The target is an NTF2 fold domain-containing protein from Acidobacteriota.

Target sequence: MRVRVFRSAILLLAAAAVCQSAASYKPTSGFVPDSKTAVAVAEAVLIPVYGKEHIESERPFTATLKRDVWTIEGTLYCLDTKGAKIADCDGGVAVVKISKSDGRVLYMLHGQ

Starting minibinder sequence: NEEEEEEKRMLITLLKALYSVIQINIQNGQIKLAKAYFETFEEIFEEFQSLVEDNEEDEEIEEYFAEQAFLLKLLIRAAQ

Predicted starting complex, target first:
């Protein structure tokens, strides 16, 4: 009887060890320490799907921190040719929620 | 070099965020979105690799995200 099961168990243990060593990097102030970082991350995850010009049109993005969760929301603008807001515009803005401590995106929605 | 260290920290944060977005989209069956985000993940990872210095911390972080890229690629392929 060969030790094939033994070799498989060793390979699984090695994979687990590698994953654990990478998890040791933890910035003291969290991965998203301030609102500037939170906005930068939110824009970066939105742009590949919704397009750079679309996301930039929703600036400024407002980041609010509550219990280790950043909530980042865009601004809805509907402007005429003179730059005045149009009250009857349809659309939503991007909303992203990000963990301050570990940098994970917890929630992402765009109303359009 | 302070600018490069700040850039590395931002890239690491972006990689963590993108990983979570890709994983969520795979779990929700949004494979086209997951693939689009994975392309961005790979671009950000290549940029991080261009800043990796010959030190243990940078190389451990690089290895970690290289493994995450490999796992994501497998998960996307399996979900297709």
């Amino acid at each position: 009887m060969r030790v094939r099961v033994f070799r498989s168990a060793i390979l699984l243990l090695a994979a687990a060890a590698v994953c654990q060593s990478a998890a040791s990097y933890k910035p003291t102030s969290g991965f998203v320490p301030d609102s500037k970082t939170a906005v930068a991350v939110a824009e970066a995850v939105l742009i590949p799907v919704y397009g750079k010009e679309h996301i930039e049109s929703e600036r400024p993005f407002t980041a609010t921190l509550k219990r280790d969760v950043w909530t980042i929301e865009g601004t809805l603008y509907c402007l005429d040719t003179k730059g005045a807001k149009i009250a009857d515009c349809d659309g939503g803005v991007a909303v992203v929620k990000i963990s301050k401590s570990d940098g994970r995106v917890l929630y992402m929605l765009h109303g359009q | 070099n302070e600018e490069e260290e700040e850039e590395k920290r931002m890239l690491i944060t972006l990689l963590k965020a993108l990983y979570s977005v890709i994983q969520i989209n795979i779990q929700n069956g949004q494979i086209k979105l997951a693939k689009a985000y994975f392309e961005t993940f790979e671009e950000i990872f290549e940029e991080f690799q261009s800043l990796v210095e010959d030190n243990e911390e940078d190389e451990e972080i690089e290895e970690y995200f290289a493994e995450q890229a490999f796992l994501l690629k497998l998960l996307i392929r399996a979900a297709q």

All structures and binding outcomes here are computed predictions, not measurements.

Q: How does L14M+K16S+E57D+E63K compare with its parent, the starting design?

A: It is predicted to bind far worse. In the parent's first helix, Leu14 and Lys16 rest against target Val41 and Phe31 respectively, while Glu57 and Glu63 in the third helix only graze the target. The new design cannot be placed reliably, so no single swap can be blamed.

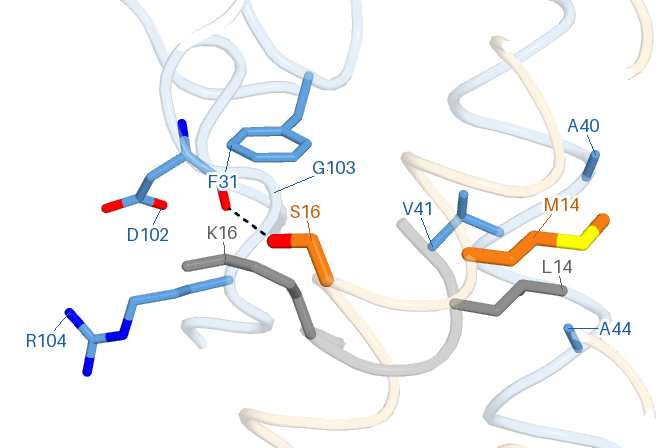
K16S and L14M near target Phe31 and Val41, with old side chains gray, new ones orange and target residues blue. Throughout, dashed lines are the polar contacts of just the one model drawn; only those that persist from model to model count as bonds in the text.

Q: What does I12K+A17N+E63M+Y64L do?

A: The calculation strongly disfavors it and finds no convincing pose. The parent's Ile12 lies against target Tyr25 and Phe31, and its Ala17 sits near Val41, Val45 and Val105. Charged or polar replacements may suit these largely nonpolar surroundings poorly.

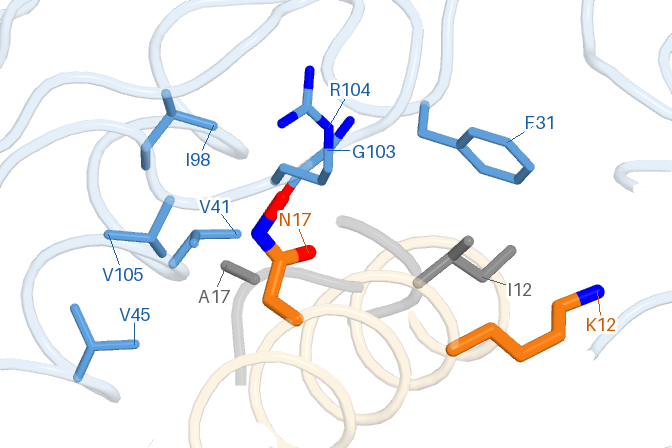
A17N and I12K beside target Phe31, Val41, Val45 and Val105.

Q: Is T13H+K16L+Y37M expected to help or hurt?

A: It is expected to hurt badly. The parent's Thr13 hydrogen-bonds to the backbone of target Phe31, and its second-helix Tyr37 to that of Val45. Histidine may crowd the first site and methionine lacks tyrosine's hydroxyl, though the modelled complex is too uncertain to test either explanation.

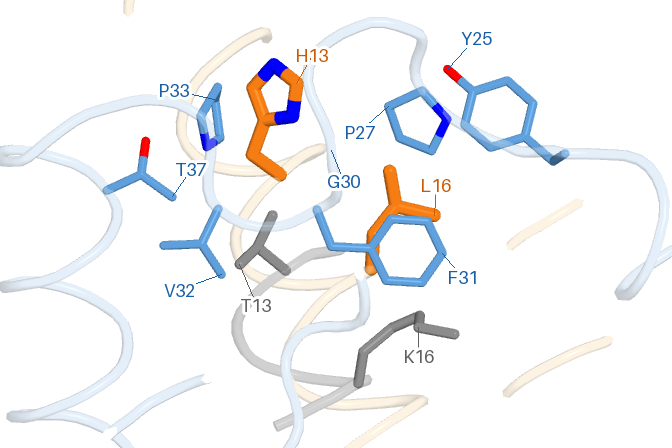
T13H and K16L near target Tyr25, Phe31 and Thr37.

Q: How does I12V+S20N+T40V+Y64H fare?

A: Predicted binding is greatly diminished, with no dependable placement. The parent's Ser20 touches target Arg104 and hydrogen-bonds to the Val105 backbone, while its Tyr64 meets Ala22. The longer asparagine might disturb that bond, but the other swaps could matter as much.

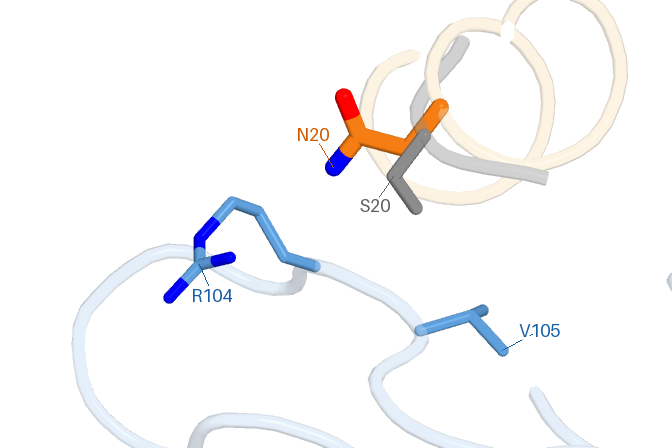
S20N beside target Arg104 and Val105.

Q: What follows from Y37R+I61M+Y64F?

A: This design is heavily disfavored, and its position on the target is unresolved. The parent's Tyr37 covers target Val45, Val49 and Met108, a greasy patch where burying arginine's charge would probably be costly. The third-helix swaps also alter the residues facing target Tyr25 and Ala22.

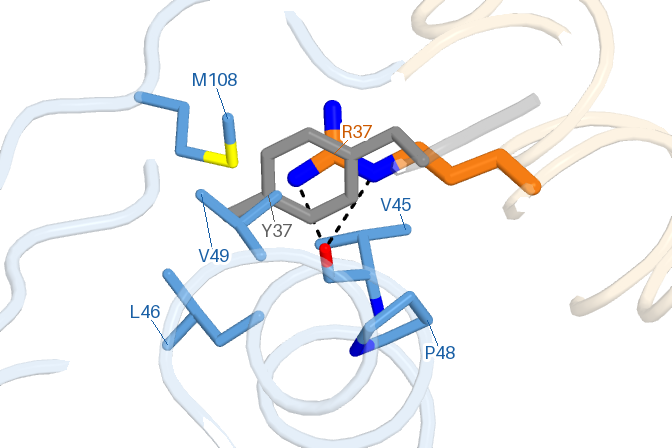
Y37R near target Val45, Val49 and Met108.

Q: How does the calculation treat A17S+S20W+V21L, all in the first helix?

A: Predicted binding is about unchanged, and the parent stays. Binder Ser17 gains a hydrogen bond to the backbone of target Gly103, and binder Leu21 reaches Val45 as well as Val105. Binder Trp20 still meets Arg104 but loses serine's bond to Val105. The pose shifts, and gains and losses appear to cancel.

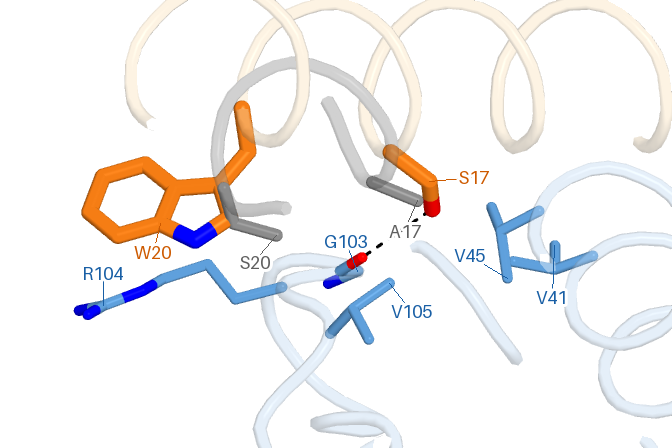
S20W and A17S beside target Gly103, Arg104 and Val105.

Q: What is the effect of I12Y+K16L+E57K?

A: The design is predicted to bind worse. The parent's Ile12 and Lys16 both contact target Phe31, and its Glu57 brushes Tyr25. Added bulk at 12 or lost charge at 16 could be responsible, but there is no trustworthy pose to inspect.

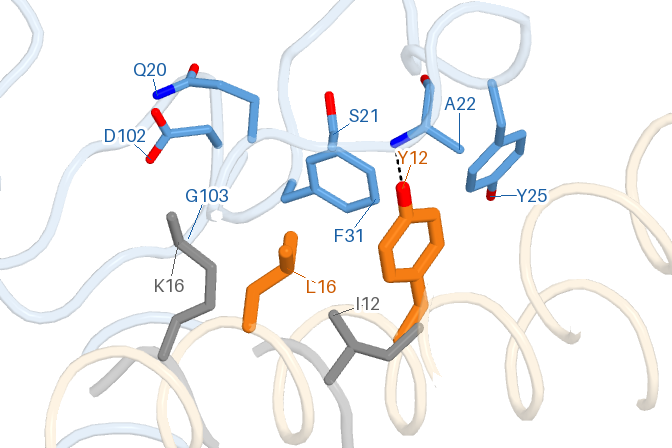
I12Y and K16L near target Tyr25, Phe31 and Asp102.

Q: Is L14A+Y37F favored or disfavored?

A: The calculation disfavors it by a wide margin and leaves the binding mode unclear. Alanine at binder position 14 may be too short to cover target Val41. Phenylalanine at 37 keeps the ring but drops the hydroxyl available to bond with the target's Val45 backbone. This pair cannot separate the two effects.

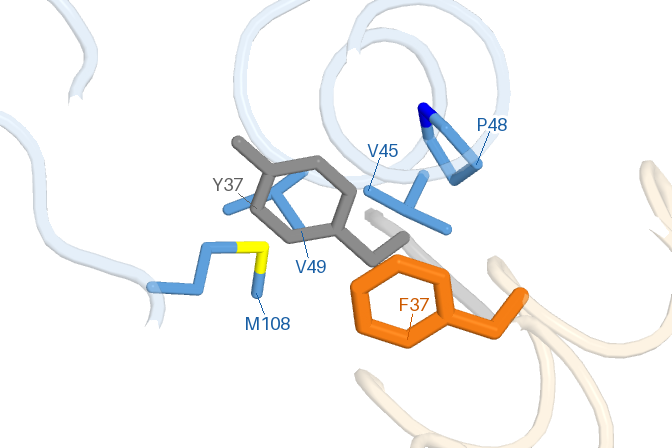
Y37F beside target Val45, Pro48, Val49 and Met108.

Q: What happens with R9P+I12Q+A17S+Y37F?

A: It is expected to hurt greatly, and no clear complex emerges. Binder Arg9 only skims target Tyr25, but proline lacks a backbone NH and could distort the first helix. Glutamine at 12 also makes the partner of target Tyr25 and Phe31 polar.

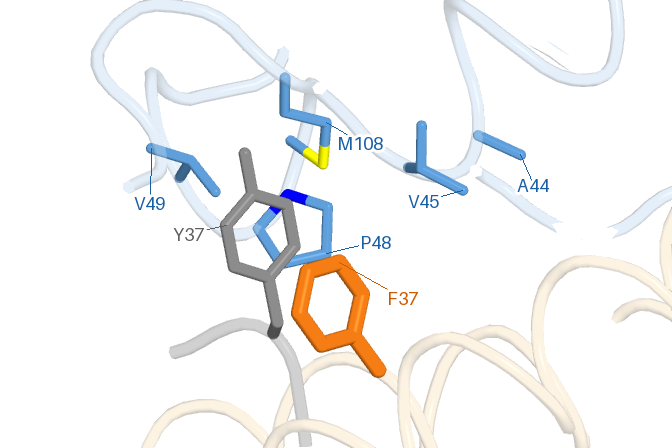
Y37F near target Ala44, Val45, Pro48 and Val49.

Q: Where does T13W+L14W+S20V stand against the parent?

A: Its predicted binding is far worse, without a credible pose. Adjacent tryptophans probably overfill the space facing target Phe31 and Val41. Valine at binder position 20 also has no hydroxyl to offer the target's Val105 backbone.

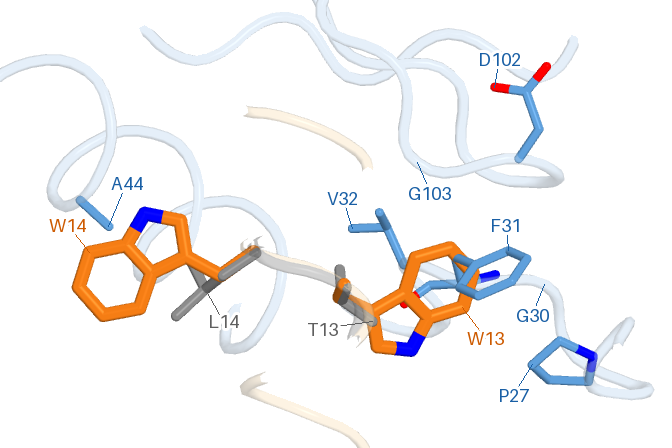
T13W and L14W laid onto the parent's pose, near target Phe31, Ala44 and Gly103.

Q: What does L18Y+Y37F do?

A: It is predicted to boost binding and becomes the parent. Binder Leu18 hardly reaches target Val45, whereas Tyr18 lies against Ala44 and Val45 and hydrogen-bonds to the Ala44 backbone. Binder Phe37 gives up the bond to Val45 but covers Val45, Pro48 and Val49, a nonpolar surface suited to its ring. Binder Lys16 also gains a bond to the target's Asp102 backbone. Y37F is thus tolerable here, despite appearing in earlier disfavored designs.

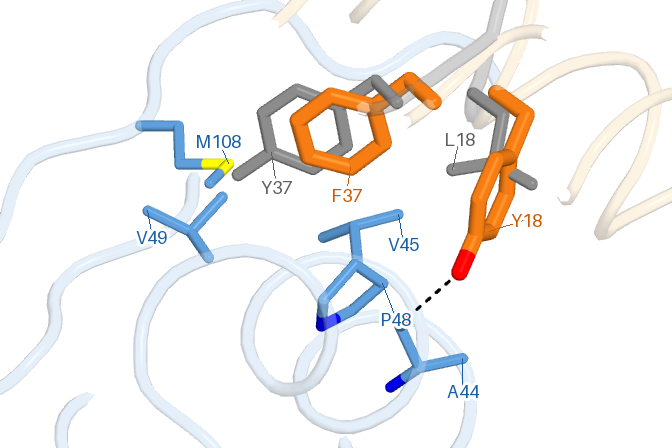
Y37F and L18Y beside target Ala44, Val45, Pro48 and Val49.

Q: How does K16T+Q68L compare with this parent?

A: It is expected to hurt. Binder Lys16 contacts target Phe31 and bonds to the Asp102 backbone, while the shorter Thr16 meets only Gly103. Binder position 68 makes no lasting target contact in either form, so the swap at 16 is the likelier cause.

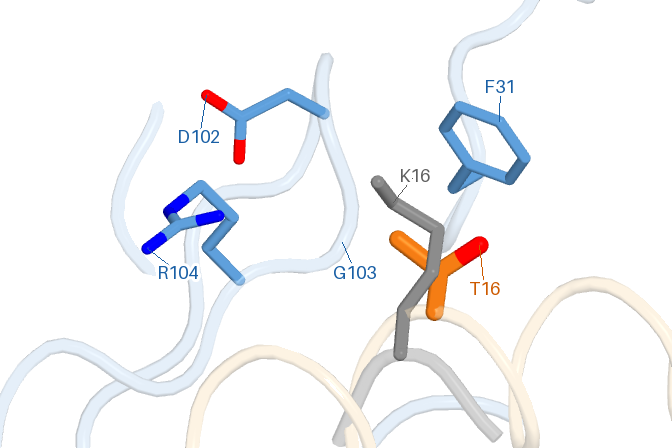
K16T near target Phe31, Asp102 and Gly103.

Q: What is predicted for R9K+T13L+E67N?

A: Binding is predicted to diminish sharply. Binder Leu13 touches target Phe31 and Val41 but loses threonine's hydrogen bond, and neighboring Leu14 comes away from Val41. The bigger residue may be displacing its neighbor. Faint contacts from binder positions 9 and 67 vanish too.

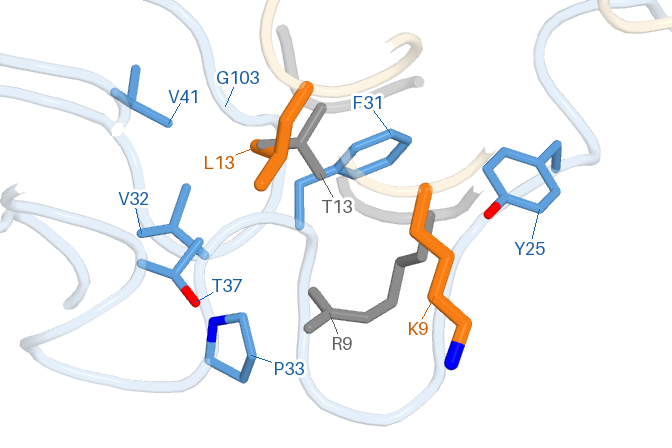
T13L and R9K near target Tyr25, Phe31 and Val41.

Q: How does I12T+K16R+I31V+I61V fare?

A: The calculation favors it, and all four swaps carry forward. Binder Arg16 keeps the contact with target Phe31 and the Asp102 backbone bond and adds Gly103, despite the like charge of nearby target Arg104. Binder Thr12 touches Tyr25 and Phe31 more lightly than isoleucine does. The binder's Val61 stays on Tyr25, now joined by its Phe65, while its Val31 has no steady partner. Arginine may contribute, but its effect is not isolated.

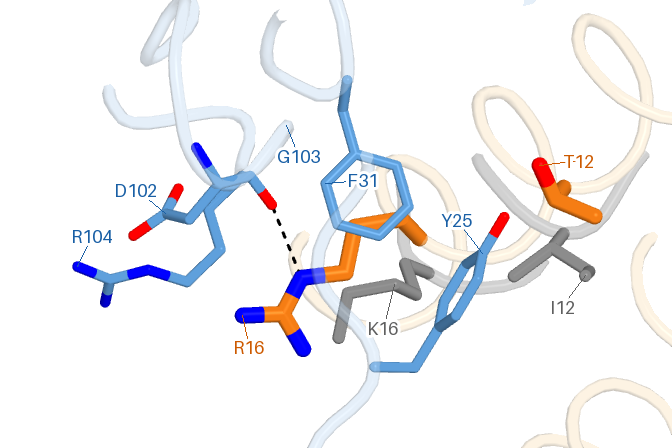
K16R and I12T beside target Tyr25, Phe31, Asp102 and Arg104.

Q: Is R16A+L33R expected to help or hurt?

A: It is expected to hurt considerably. Binder Ala16 still touches target Phe31 but loses Gly103 and the bond to Asp102. In the second helix, binder Arg33 makes fuller contact with target Val49, though it brings a charge toward a nonpolar residue. Either change could be costly.

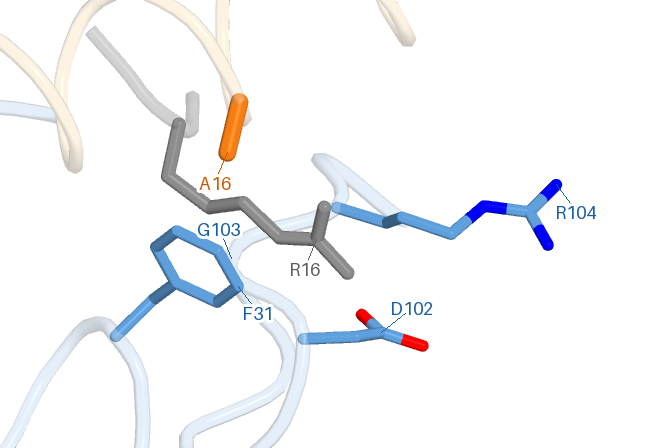
R16A near target Phe31, Asp102 and Gly103.

Q: What comes of A17R+E67A+F70E?

A: The design is predicted to bind much worse and cannot be confidently positioned. The parent's Ala17 faces target Val41, Val45, Gly103 and Val105, probably leaving little room for arginine. F70E also puts a charge where the third helix brushes target Val18.

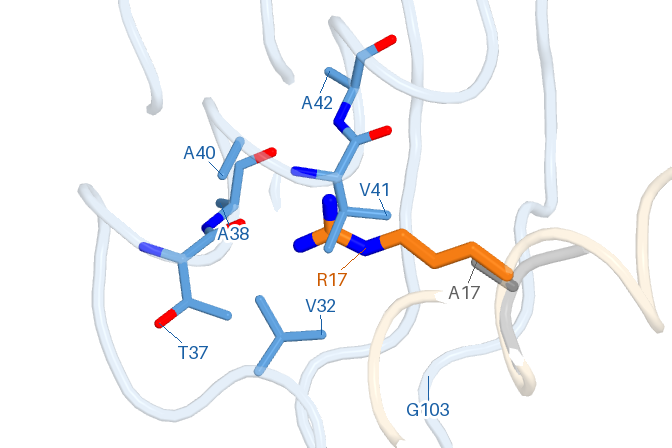
A17R laid onto the parent's pose, near target Thr37, Val41 and Gly103.

Q: How does the calculation treat R16Y+F65M?

A: It strongly disfavors the pair, leaving the new contacts uncertain. A rigid tyrosine at binder position 16 may not reproduce arginine's bond to the backbone of target Asp102. Methionine at 65 removes the ring that lies against target Tyr25.

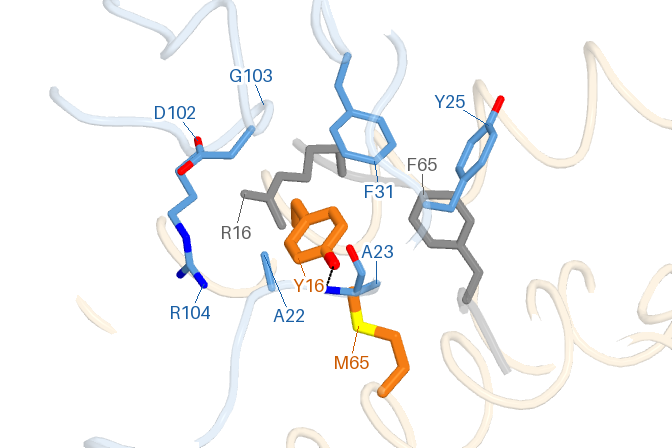
R16Y and F65M near target Tyr25, Phe31 and Asp102.

Q: What is the effect of T13F+R16M?

A: Much weaker binding is predicted, with no reliable pose. Both swaps replace binder side chains able to hydrogen-bond to the target backbone, at Phe31 and Asp102 respectively. Phenylalanine may also be too large for position 13.

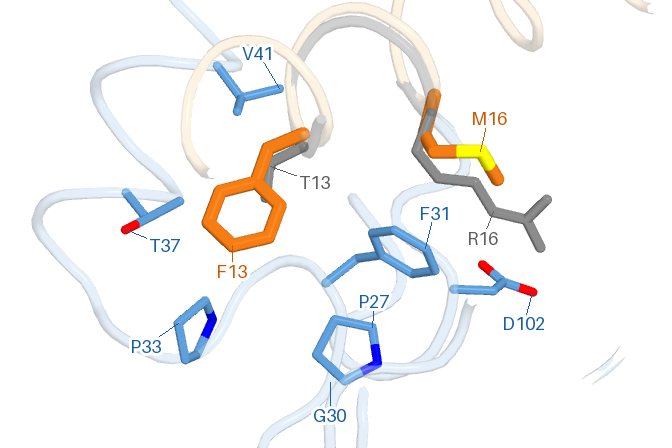
T13F and R16M near target Phe31, Val41 and Asp102.

Q: What happens with M10I+T13G+L14V?

A: It is predicted to bind far better and becomes the parent. Binder Ile10 keeps target Ala40 but releases Thr37, and binder Val14 reaches Ala44 as well as Val41. Binder Gly13 loses threonine's hydrogen bond and only grazes Phe31 and Val41, so that bond appears dispensable. Elsewhere, binder Glu6 forms a salt bridge with target Lys36 and binder Thr12 settles against Phe31, though binder Phe65 leaves Tyr25. Smaller residues may let the first helix sit closer, but the credit belongs to the swaps together.

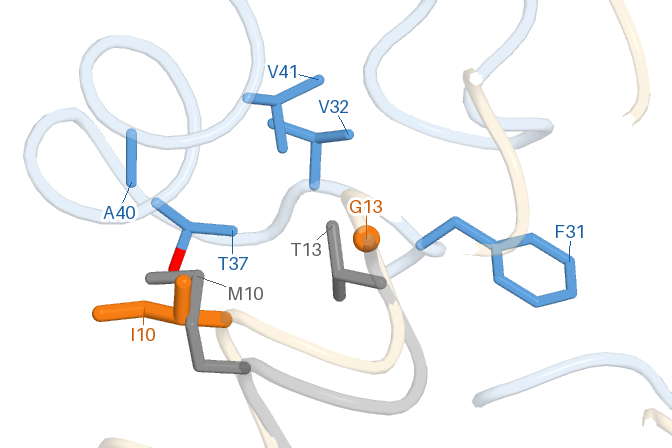
M10I and T13G beside target Phe31, Thr37, Ala40 and Val41.

That design is the best overall and is predicted to bind far better than the start. It carries M10I+I12T+T13G+L14V+K16R+L18Y+I31V+Y37F+I61V.

Final sequence: NEEEEEEKRILTGVLRAYYSVIQINIQNGQVKLAKAFFETFEEIFEEFQSLVEDNEEDEEVEEYFAEQAFLLKLLIRAAQ

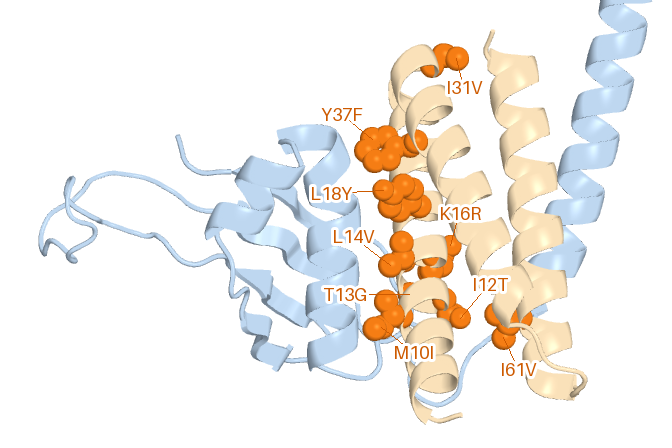
The final complex, with the target pale blue, the binder pale orange and side chains that differ from the start as orange spheres.

The predictions favor a binder whose first helix fits closely along a mostly nonpolar surface and bonds to exposed target backbone. Binder Ile10, Val14 and Val21 supply compact hydrophobic side chains for target Ala40, Val41, Ala44 and Val105. Binder Arg16, Tyr18 and Ser20 hydrogen-bond to the backbones of target Asp102, Ala44 and Val105 respectively, and the binder's acidic Glu6 pairs with Lys36. Position 16 seems to need a long, flexible hydrogen-bond donor, either lysine or arginine, while positions 13 and 17 seem best kept small.

The other helices add mainly nonpolar coverage. An aromatic ring at binder position 37 suits target Pro48 and Val49. Binder Val61 and Tyr64 gather around target Tyr25, and binder Phe70, Leu71 and Leu74 meet the target helix bearing Ala15, Val18 and Cys19.

The calculation disfavors designs with bulk at 13, asparagine or arginine at 17, uncharged residues at 16, no ring at 37, or proline within the first helix. Because every design combines several swaps, these preferences are inferences from the pattern of predictions.